User: The target is a phage tail assembly protein from Alphaproteobacteria, possibly just one domain of it: MFAVDKNPTFTHVVKVKVPVNGGYEDQTIKTTFNVIPVEEAVKFDLTEGQDTTAFLKRAVAHMDDLVDVEKNPLPYNDDLRDQLIALPYVRSALARSYFASVSGAFAGN

The starting design is an 81-residue minibinder: DVIVLRNRDDLKWLRDGDDGFAISEAEFERMRRYLRRPGMERLRRKLRELAARLREKARRTGDENLAEIGEMIDRYVDFVQ

In silico complex, binder last:
């Protein structure tokens, strides 16, 4: 029997500090990330917005439990992902969460 | 457009101790094997250089999110060594 390693994924509930009048609200995006090989990750310059967008498009495999402001479910699609990645507070949270997750895989509650 | 927003009452279940991060041991081992390929020292060094540039940009711009990302990249490099 022959087995081939595939690109692994993992799922994390990403906390997002959403700006609101008078402060921030914590919200979540249940995100499934692709694990990115180190040789691929080094090709992204995360100090540049275009590279950060490209990195996140590569890293995000799926998002779940999305709702609009009226709490209606929103099914995942690539356009929705791209709209979320365009929000500064979402893109920062996703990037931080990716590296935190791959760096602390067995961190306890 | 599309908004990932909930009112404050819906957010009460987001306490820090239950962030929901969990990777099975099988997923962890696959990720570790995938990231720790031999001969990656130069690539790990490039990632530390990126982290340093992120911290520098954070200081110049006041964007603390960049500094946090840099910290996570350094921890990521430690994980893959």
């Amino acid at each position: 029997m022959f087995a081939v390693d595939k690109n692994p994924t993992f799922t994390h509930v990403v906390k997002v500090k959403v700006p609101v009048n008078g402060g921030y609200e914590d919200q979540t995006i249940k995100t499934t990330f692709n694990v990115i090989p180190v040789e691929e990750a080094v090709k992204f310059d995360l100090t540049e917005g275009q590279d950060t967008t490209a990195f996140l498009k590569r890293a995000v495999a799926h998002m779940d439990d999305l709702v609009d402001v009226e709490k209606n479910p929103l099914p995942y699609n690539d356009d929705l992902r791209d709209q979320l990645i365009a929000l500064p507070y979402v893109r920062s949270a996703l990037a931080r969460s990716y590296f935190a997750s791959v760096s602390g895989a067995f961190a306890g509650n | 457009d599309v908004i990932v927003l909930r009112n404050r009452d819906d957010l009460k279940w987001l306490r820090d101790g239950d962030d929901g991060f969990a990777i099975s041991e099988a997923e962890f081992e696959r990720m570790r094997r995938y990231l720790r390929r031999p001969g990656m020292e130069r690539l790990r060094r490039k990632l530390r250089e990126l982290a340093a540039r992120l911290r520098e940009k954070a200081r110049r711009t006041g964007d603390e999110n960049l500094a946090e990302i840099g910290e996570m990249i350094d921890r990521y490099v430690d994980f893959v060594q």

What does the site look like?

Model: Binder helix 2 lies against target P8, F10 and V35. Helix 3 follows the target from V38 to T47, including the acidic D45, and helix 4 runs along the target helix spanning S92 to S103. Near the binder's N-terminus, a loop reaches target Q27. All structures and effects on binding here are computed rather than measured, and may be mistaken.

User: What does M72A do?

Model: It is far superior to the start by the score and becomes the parent, the design that further substitutions build on. In binder helix 4, alanine keeps methionine's contacts with target F99 and A100. Elsewhere, binder M40 reaches target V38, and binder K57 gains a salt bridge to target E48. The smaller side chain plausibly lets the helices settle together more comfortably.

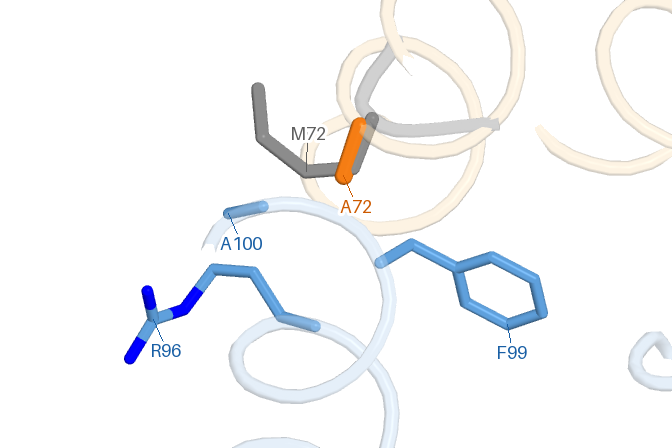
M72A beside target R96, F99 and A100, with the old side chain gray, the new one orange and target residues blue. In every panel, a dashed line is a polar contact in that particular model; only those that persist from model to model count as bonds in the text.

User: How about G20N+R53N?

Model: This mutant is expected to hurt, so the parent stays. Binder loop position 20 only grazes target H12 and V13 either way. In helix 3, R53 gives up its salt bridge with target D45 for an asparagine that just brushes target T47. Losing the charge pair or glycine's flexibility could be responsible, but this mutant cannot separate them.

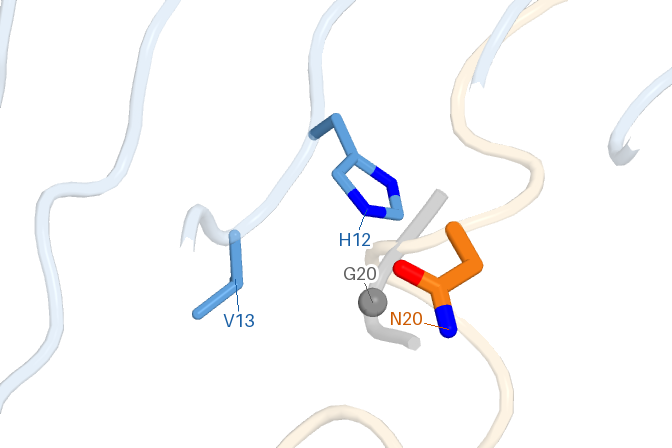
G20N with target H12 and V13.

User: And L50R?

Model: It is inferior by the score and is dropped. The helix 3 leucine rests against target D45 and L46. Arginine instead lies along target F44 and D45 and hydrogen-bonds to the backbone of V42, while binder K57 loses its salt bridge. The new polar contact apparently does not repay the lost hydrophobic fit against target L46.

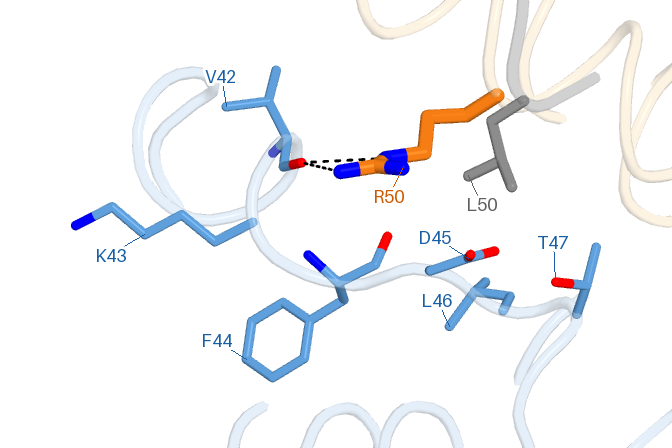
L50R with target V42, F44, D45 and L46.

User: What happens with I23L+M31I+R44L?

Model: The combination is expected to help and becomes the parent. Binder L23 keeps the loop's contact with target F10. In helix 2, I31 holds target V35 and V102 as methionine does, but exchanges F106 for F10. Binder L44 skims target V38, where arginine has no stable partner, and binder D19 gains a salt bridge to target R96. A snugger fit in the hydrophobic patch around target F10 is plausible, though no single substitution can be credited.

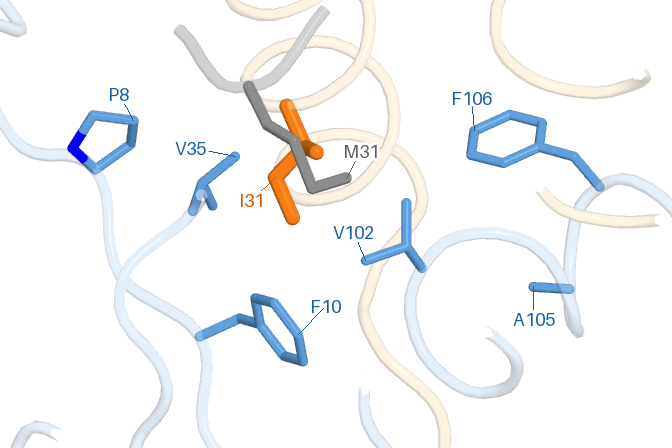
M31I among target F10, V35, V102 and F106.

User: What about V4M+D18L+R53N?

Model: It ties with the parent, which is kept. Binder M4 retains the backbone hydrogen bond to target V67 while moving from target D68 and V69 to V16, V18 and Q27. Binder L18 loses aspartate's faint contacts with target H12 and K15. R53N again removes the salt bridge to target D45, so that pair is either dispensable or compensated here.

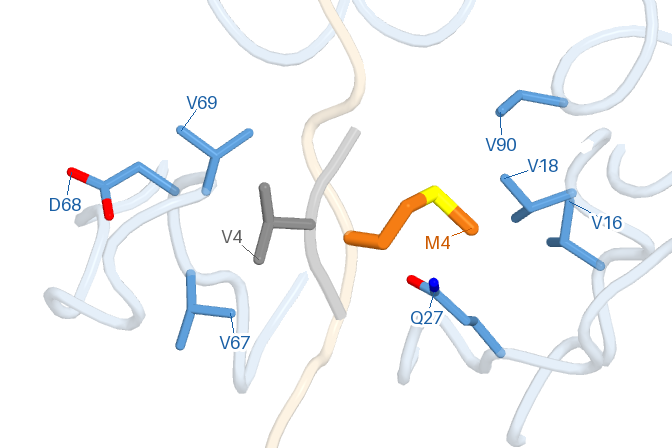
V4M with target V16, V18, Q27 and V67.

User: And D18H?

Model: The score is essentially unchanged, and the substitution is not adopted. Histidine leaves the fringe of target H12 and K15 to lie against target F106 and hydrogen-bond to its backbone. Meanwhile binder E68 loses its salt bridge with target R96, so gains and losses may cancel.

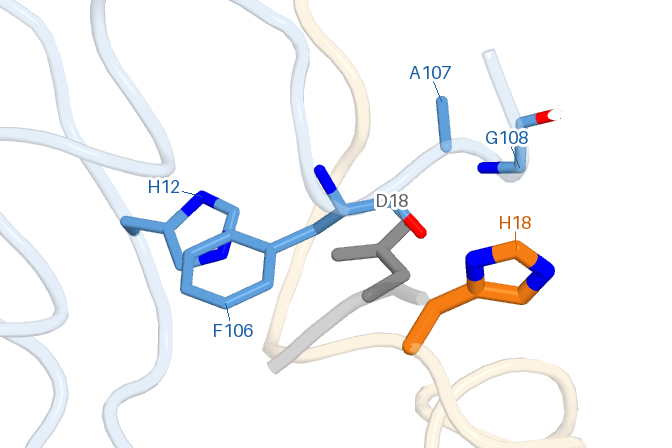
D18H with target H12, F106 and A107.

User: How does F28R+E68W fare?

Model: This mutant is superior by the score and takes over as parent. In binder helix 2, R28 keeps phenylalanine's contact with target V102 and adds G104. In helix 4, W68 still lies against target R96, although the salt bridges to it from binder E68 and D19 are gone. Tryptophan offers arginine a broad aromatic face, and R28 can lay its aliphatic stem on valine while its charge stays solvated. Either could account for the gain.

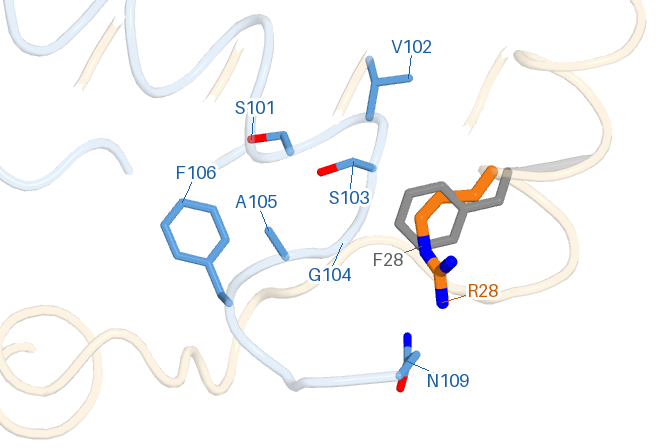
F28R with target V102, G104 and their neighbors.

User: What does L11V do?

Model: It is predicted to be neutral, so the parent stands. Leucine in binder helix 1 touches target D26, Q27 and T28, whereas the shorter valine makes no lasting contact. Those contacts seem to contribute little.

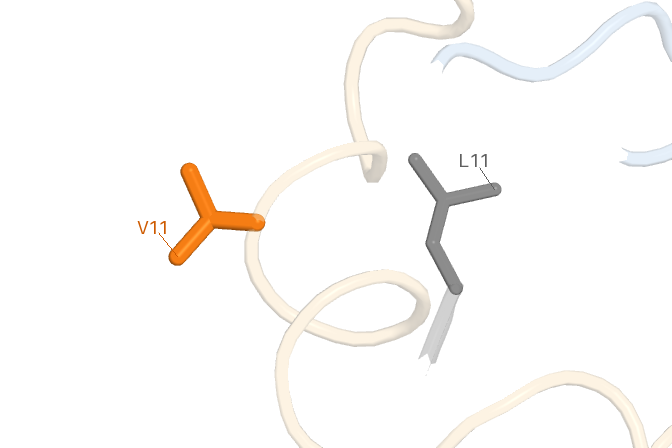
L11V, with the old binder laid onto the new pose and no target residue near enough to draw.

User: And L35I?

Model: It scores level with the parent and is not carried forward. Leucine in binder helix 2 spans target V35 and V38, while isoleucine reaches only V35. Binder L44 now meets target V38, perhaps making up the difference.

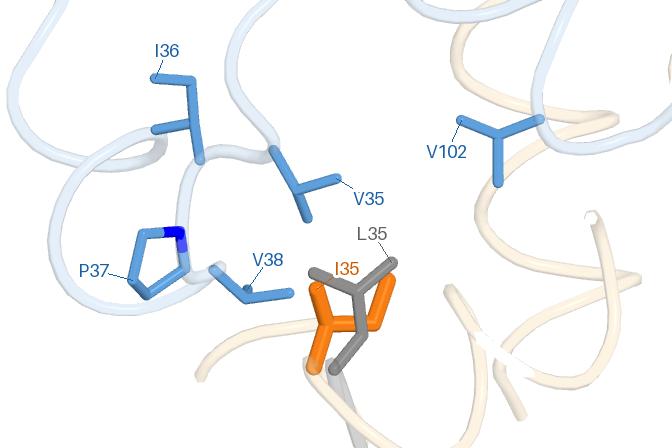
L35I with target V35, P37 and V38.

User: What comes of L5N+R53Y+I73F?

Model: It is expected to hurt badly and is discarded. Binder position 5 trades its packing and hydrogen bond at target Q27 for hydrogen bonds to the backbone of target T28 and D65. Binder Y53 rests on target T47 without the D45 salt bridge, and binder F73 touches target L46 as well as F99. The pose shifts, and binder I31, L50 and K57 lose contacts with target V102, L46 and T47, respectively. The larger ring at 73 may wedge the surfaces apart, but the three substitutions are not isolated.

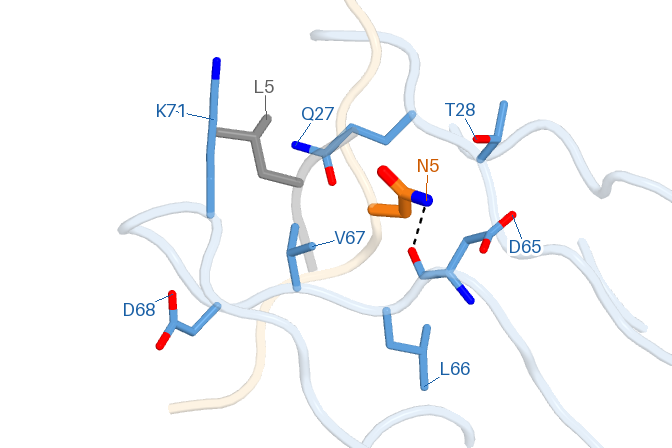
L5N with target Q27, T28 and D65.

User: How about L11F?

Model: No real change is predicted, and the parent remains. Phenylalanine gives up leucine's contacts with target D26, Q27 and T28 and merely grazes D65. With both a smaller and a larger residue tolerated, binder position 11 looks peripheral.

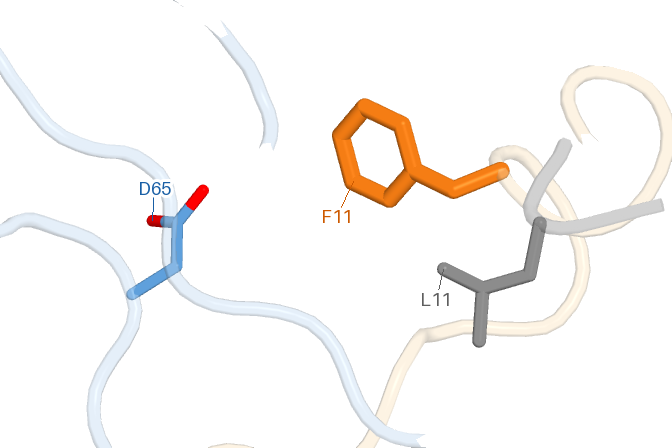
L11F near target D65, with the old binder laid onto the new pose.

User: And R8S+R28W?

Model: By the score this pair is inferior, so it is set aside. Binder position 8 has no stable target contact either way. Binder W28 moves from target V102 and G104 to A105 and F106, and binder R75 loses its hold on target A105. That suggests the bulky ring suits this spot less well than arginine, although R8S could act indirectly.

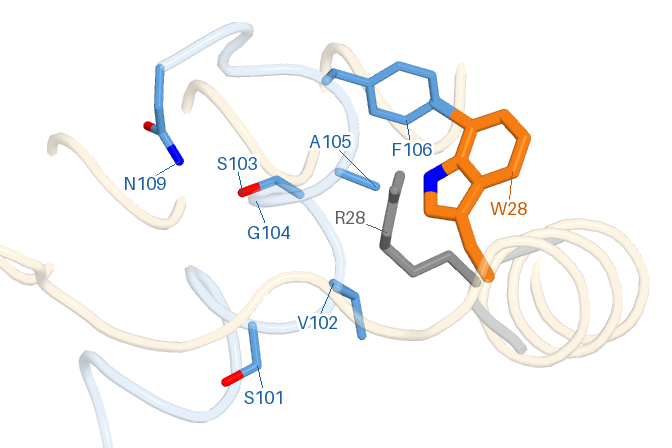
R28W with target V102, G104, A105 and F106.

User: What about G17V+I31V?

Model: It comes out even, leaving the parent in place. Binder V17 reaches target V13 and T28, where glycine only skims A107. In helix 2, V31 keeps target V35 and V102 but falls short of F10. The loop's gain may offset that loss, or both may be minor.

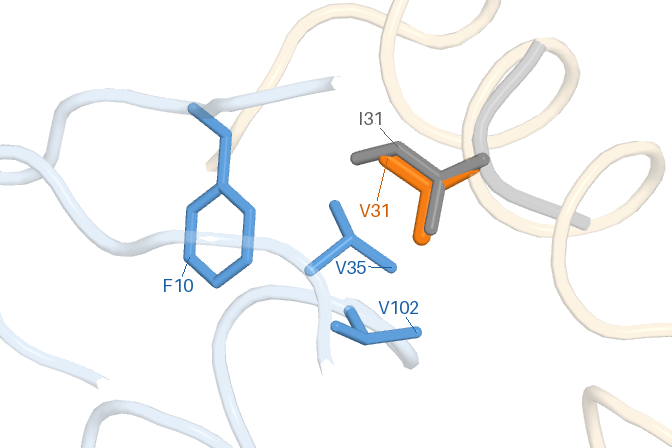
I31V with target F10, V35 and V102.

User: How does V4Q+G17Y+N65Q compare?

Model: It is expected neither to help nor to hurt, and is not kept. Binder Q4 exchanges valine's hydrophobic contacts with target L66 and L84 for glancing ones, and Y17 brushes target K15 instead of A107. In helix 4, Q65 stays against target S92 and adds a hydrogen bond to it, with no net benefit in this combination.

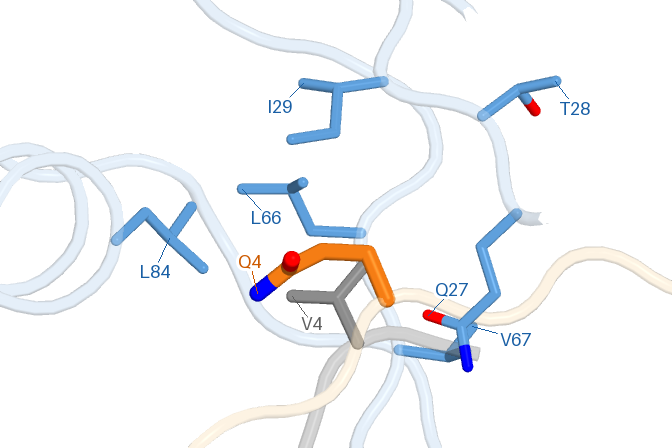
V4Q with target Q27, L66, V67 and L84.

User: And D1S+W13E+Y34L?

Model: The score hardly moves, so the parent holds. Binder positions 1 and 13 have no lasting target contact before or after. Tyrosine in helix 2 covers target P8, V35 and P37, while leucine keeps only P8. The full ring appears unnecessary here.

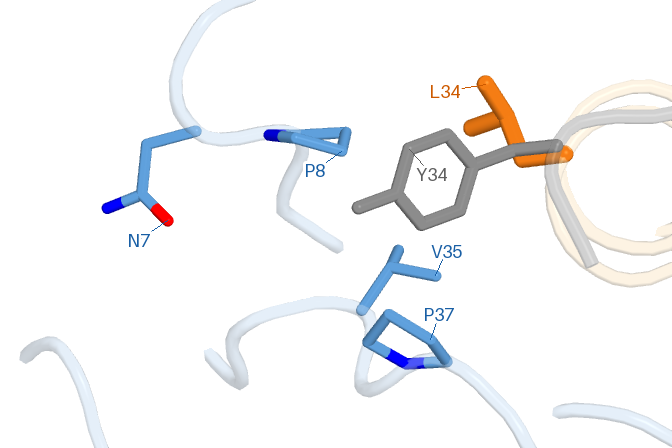
Y34L with target P8, V35 and P37.

User: What does V4E+L23P do?

Model: This mutant is on a par with the parent and does not replace it. Binder E4 leaves the hydrophobic target L66 and L84, as a charged residue might, and only skims V67 and V69. Binder P23 preserves leucine's contacts with target F10 and S101. Binder L5 picks up target L84, possibly covering for the missing valine.

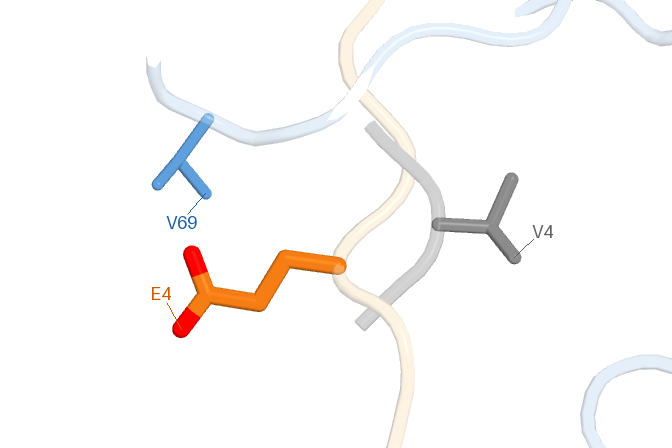
V4E near target V69, with the old binder laid onto the new pose.

User: How about K57Y+F79N?

Model: It is far inferior by the score, and the parent is retained. Lysine in binder helix 3 hydrogen-bonds to the backbone of target T47 and pairs with E48; tyrosine does neither and scarcely reaches T47. In helix 4, phenylalanine covers target V102 and S103, whereas asparagine hydrogen-bonds to the S103 backbone and touches F106. Binder R28 also leaves target V102. Losing a charged anchor, hydrophobic cover or both probably explains the drop.

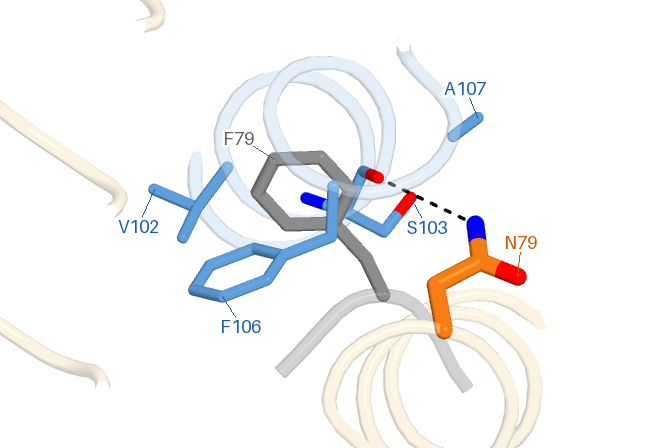
F79N with target V102, S103 and F106.

User: And N7Y+L11I+R75E?

Model: The predicted effect is negligible, so the parent stays. Binder Y7 loses asparagine's light contacts with target E25 and D26, and I11 lets go of target D26, Q27 and T28, like the other substitutions there. Binder E75 touches target A105 just as arginine does, suggesting that this contact does not depend on charge.

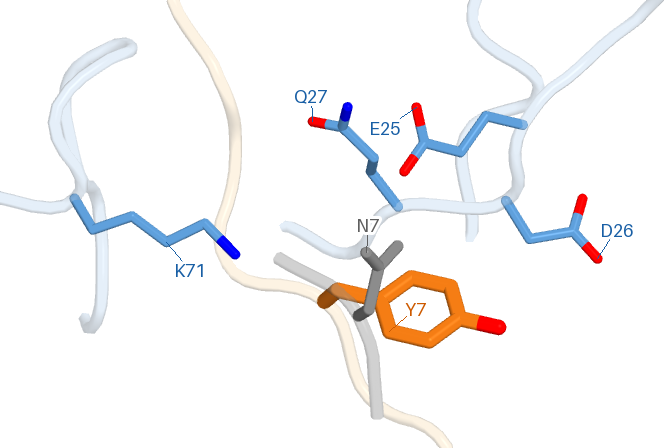
N7Y with target E25, D26, Q27 and K71.

User: Which design is best overall?

Model: The one carrying I23L+F28R+M31I+R44L+E68W+M72A, which is far superior to the start by the score and has a confidently predicted interface. Its sequence is: DVIVLRNRDDLKWLRDGDDGFALSEAERERIRRYLRRPGMERLLRKLRELAARLREKARRTGDENLAWIGEAIDRYVDFVQ

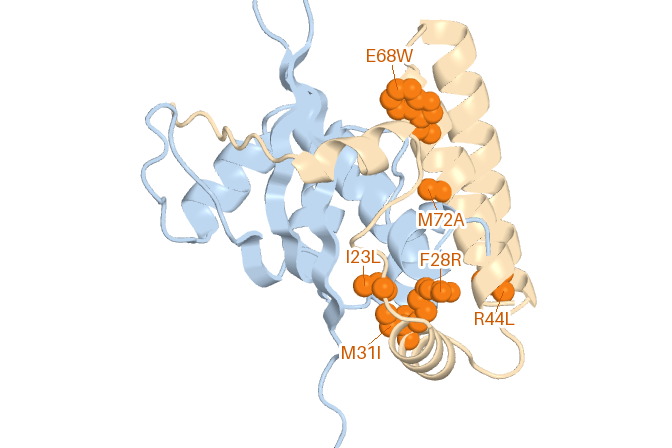
The whole final complex, with the target pale blue, the binder pale orange and side chains that differ from the start as orange spheres.

User: What does this target want from a binder?

Model: The predictions most clearly favor a small side chain at binder position 72, facing target F99 and A100. They also favor leucine at 50 against target L46. From combined substitutions, they support nonpolar residues at 23 and 31 around target F10, V35 and V102, arginine at 28 beside target V102 and G104, and tryptophan at 68 against target R96. Binder K57, which pairs with target E48, and F79, which covers target V102, are best kept, though they are only changed together.

The predictions disfavor arginine at 50 and the combinations G20N+R53N and R8S+R28W, and strongly disfavor K57Y+F79N and the pose-shifting L5N+R53Y+I73F. Binder positions 4, 11, 17 and 18 tolerate varied side chains with no evident gain. Overall, the predictions favor closely fitted hydrophobic contacts along binder helices 2, 3 and 4 over new hydrogen bonds made at their expense.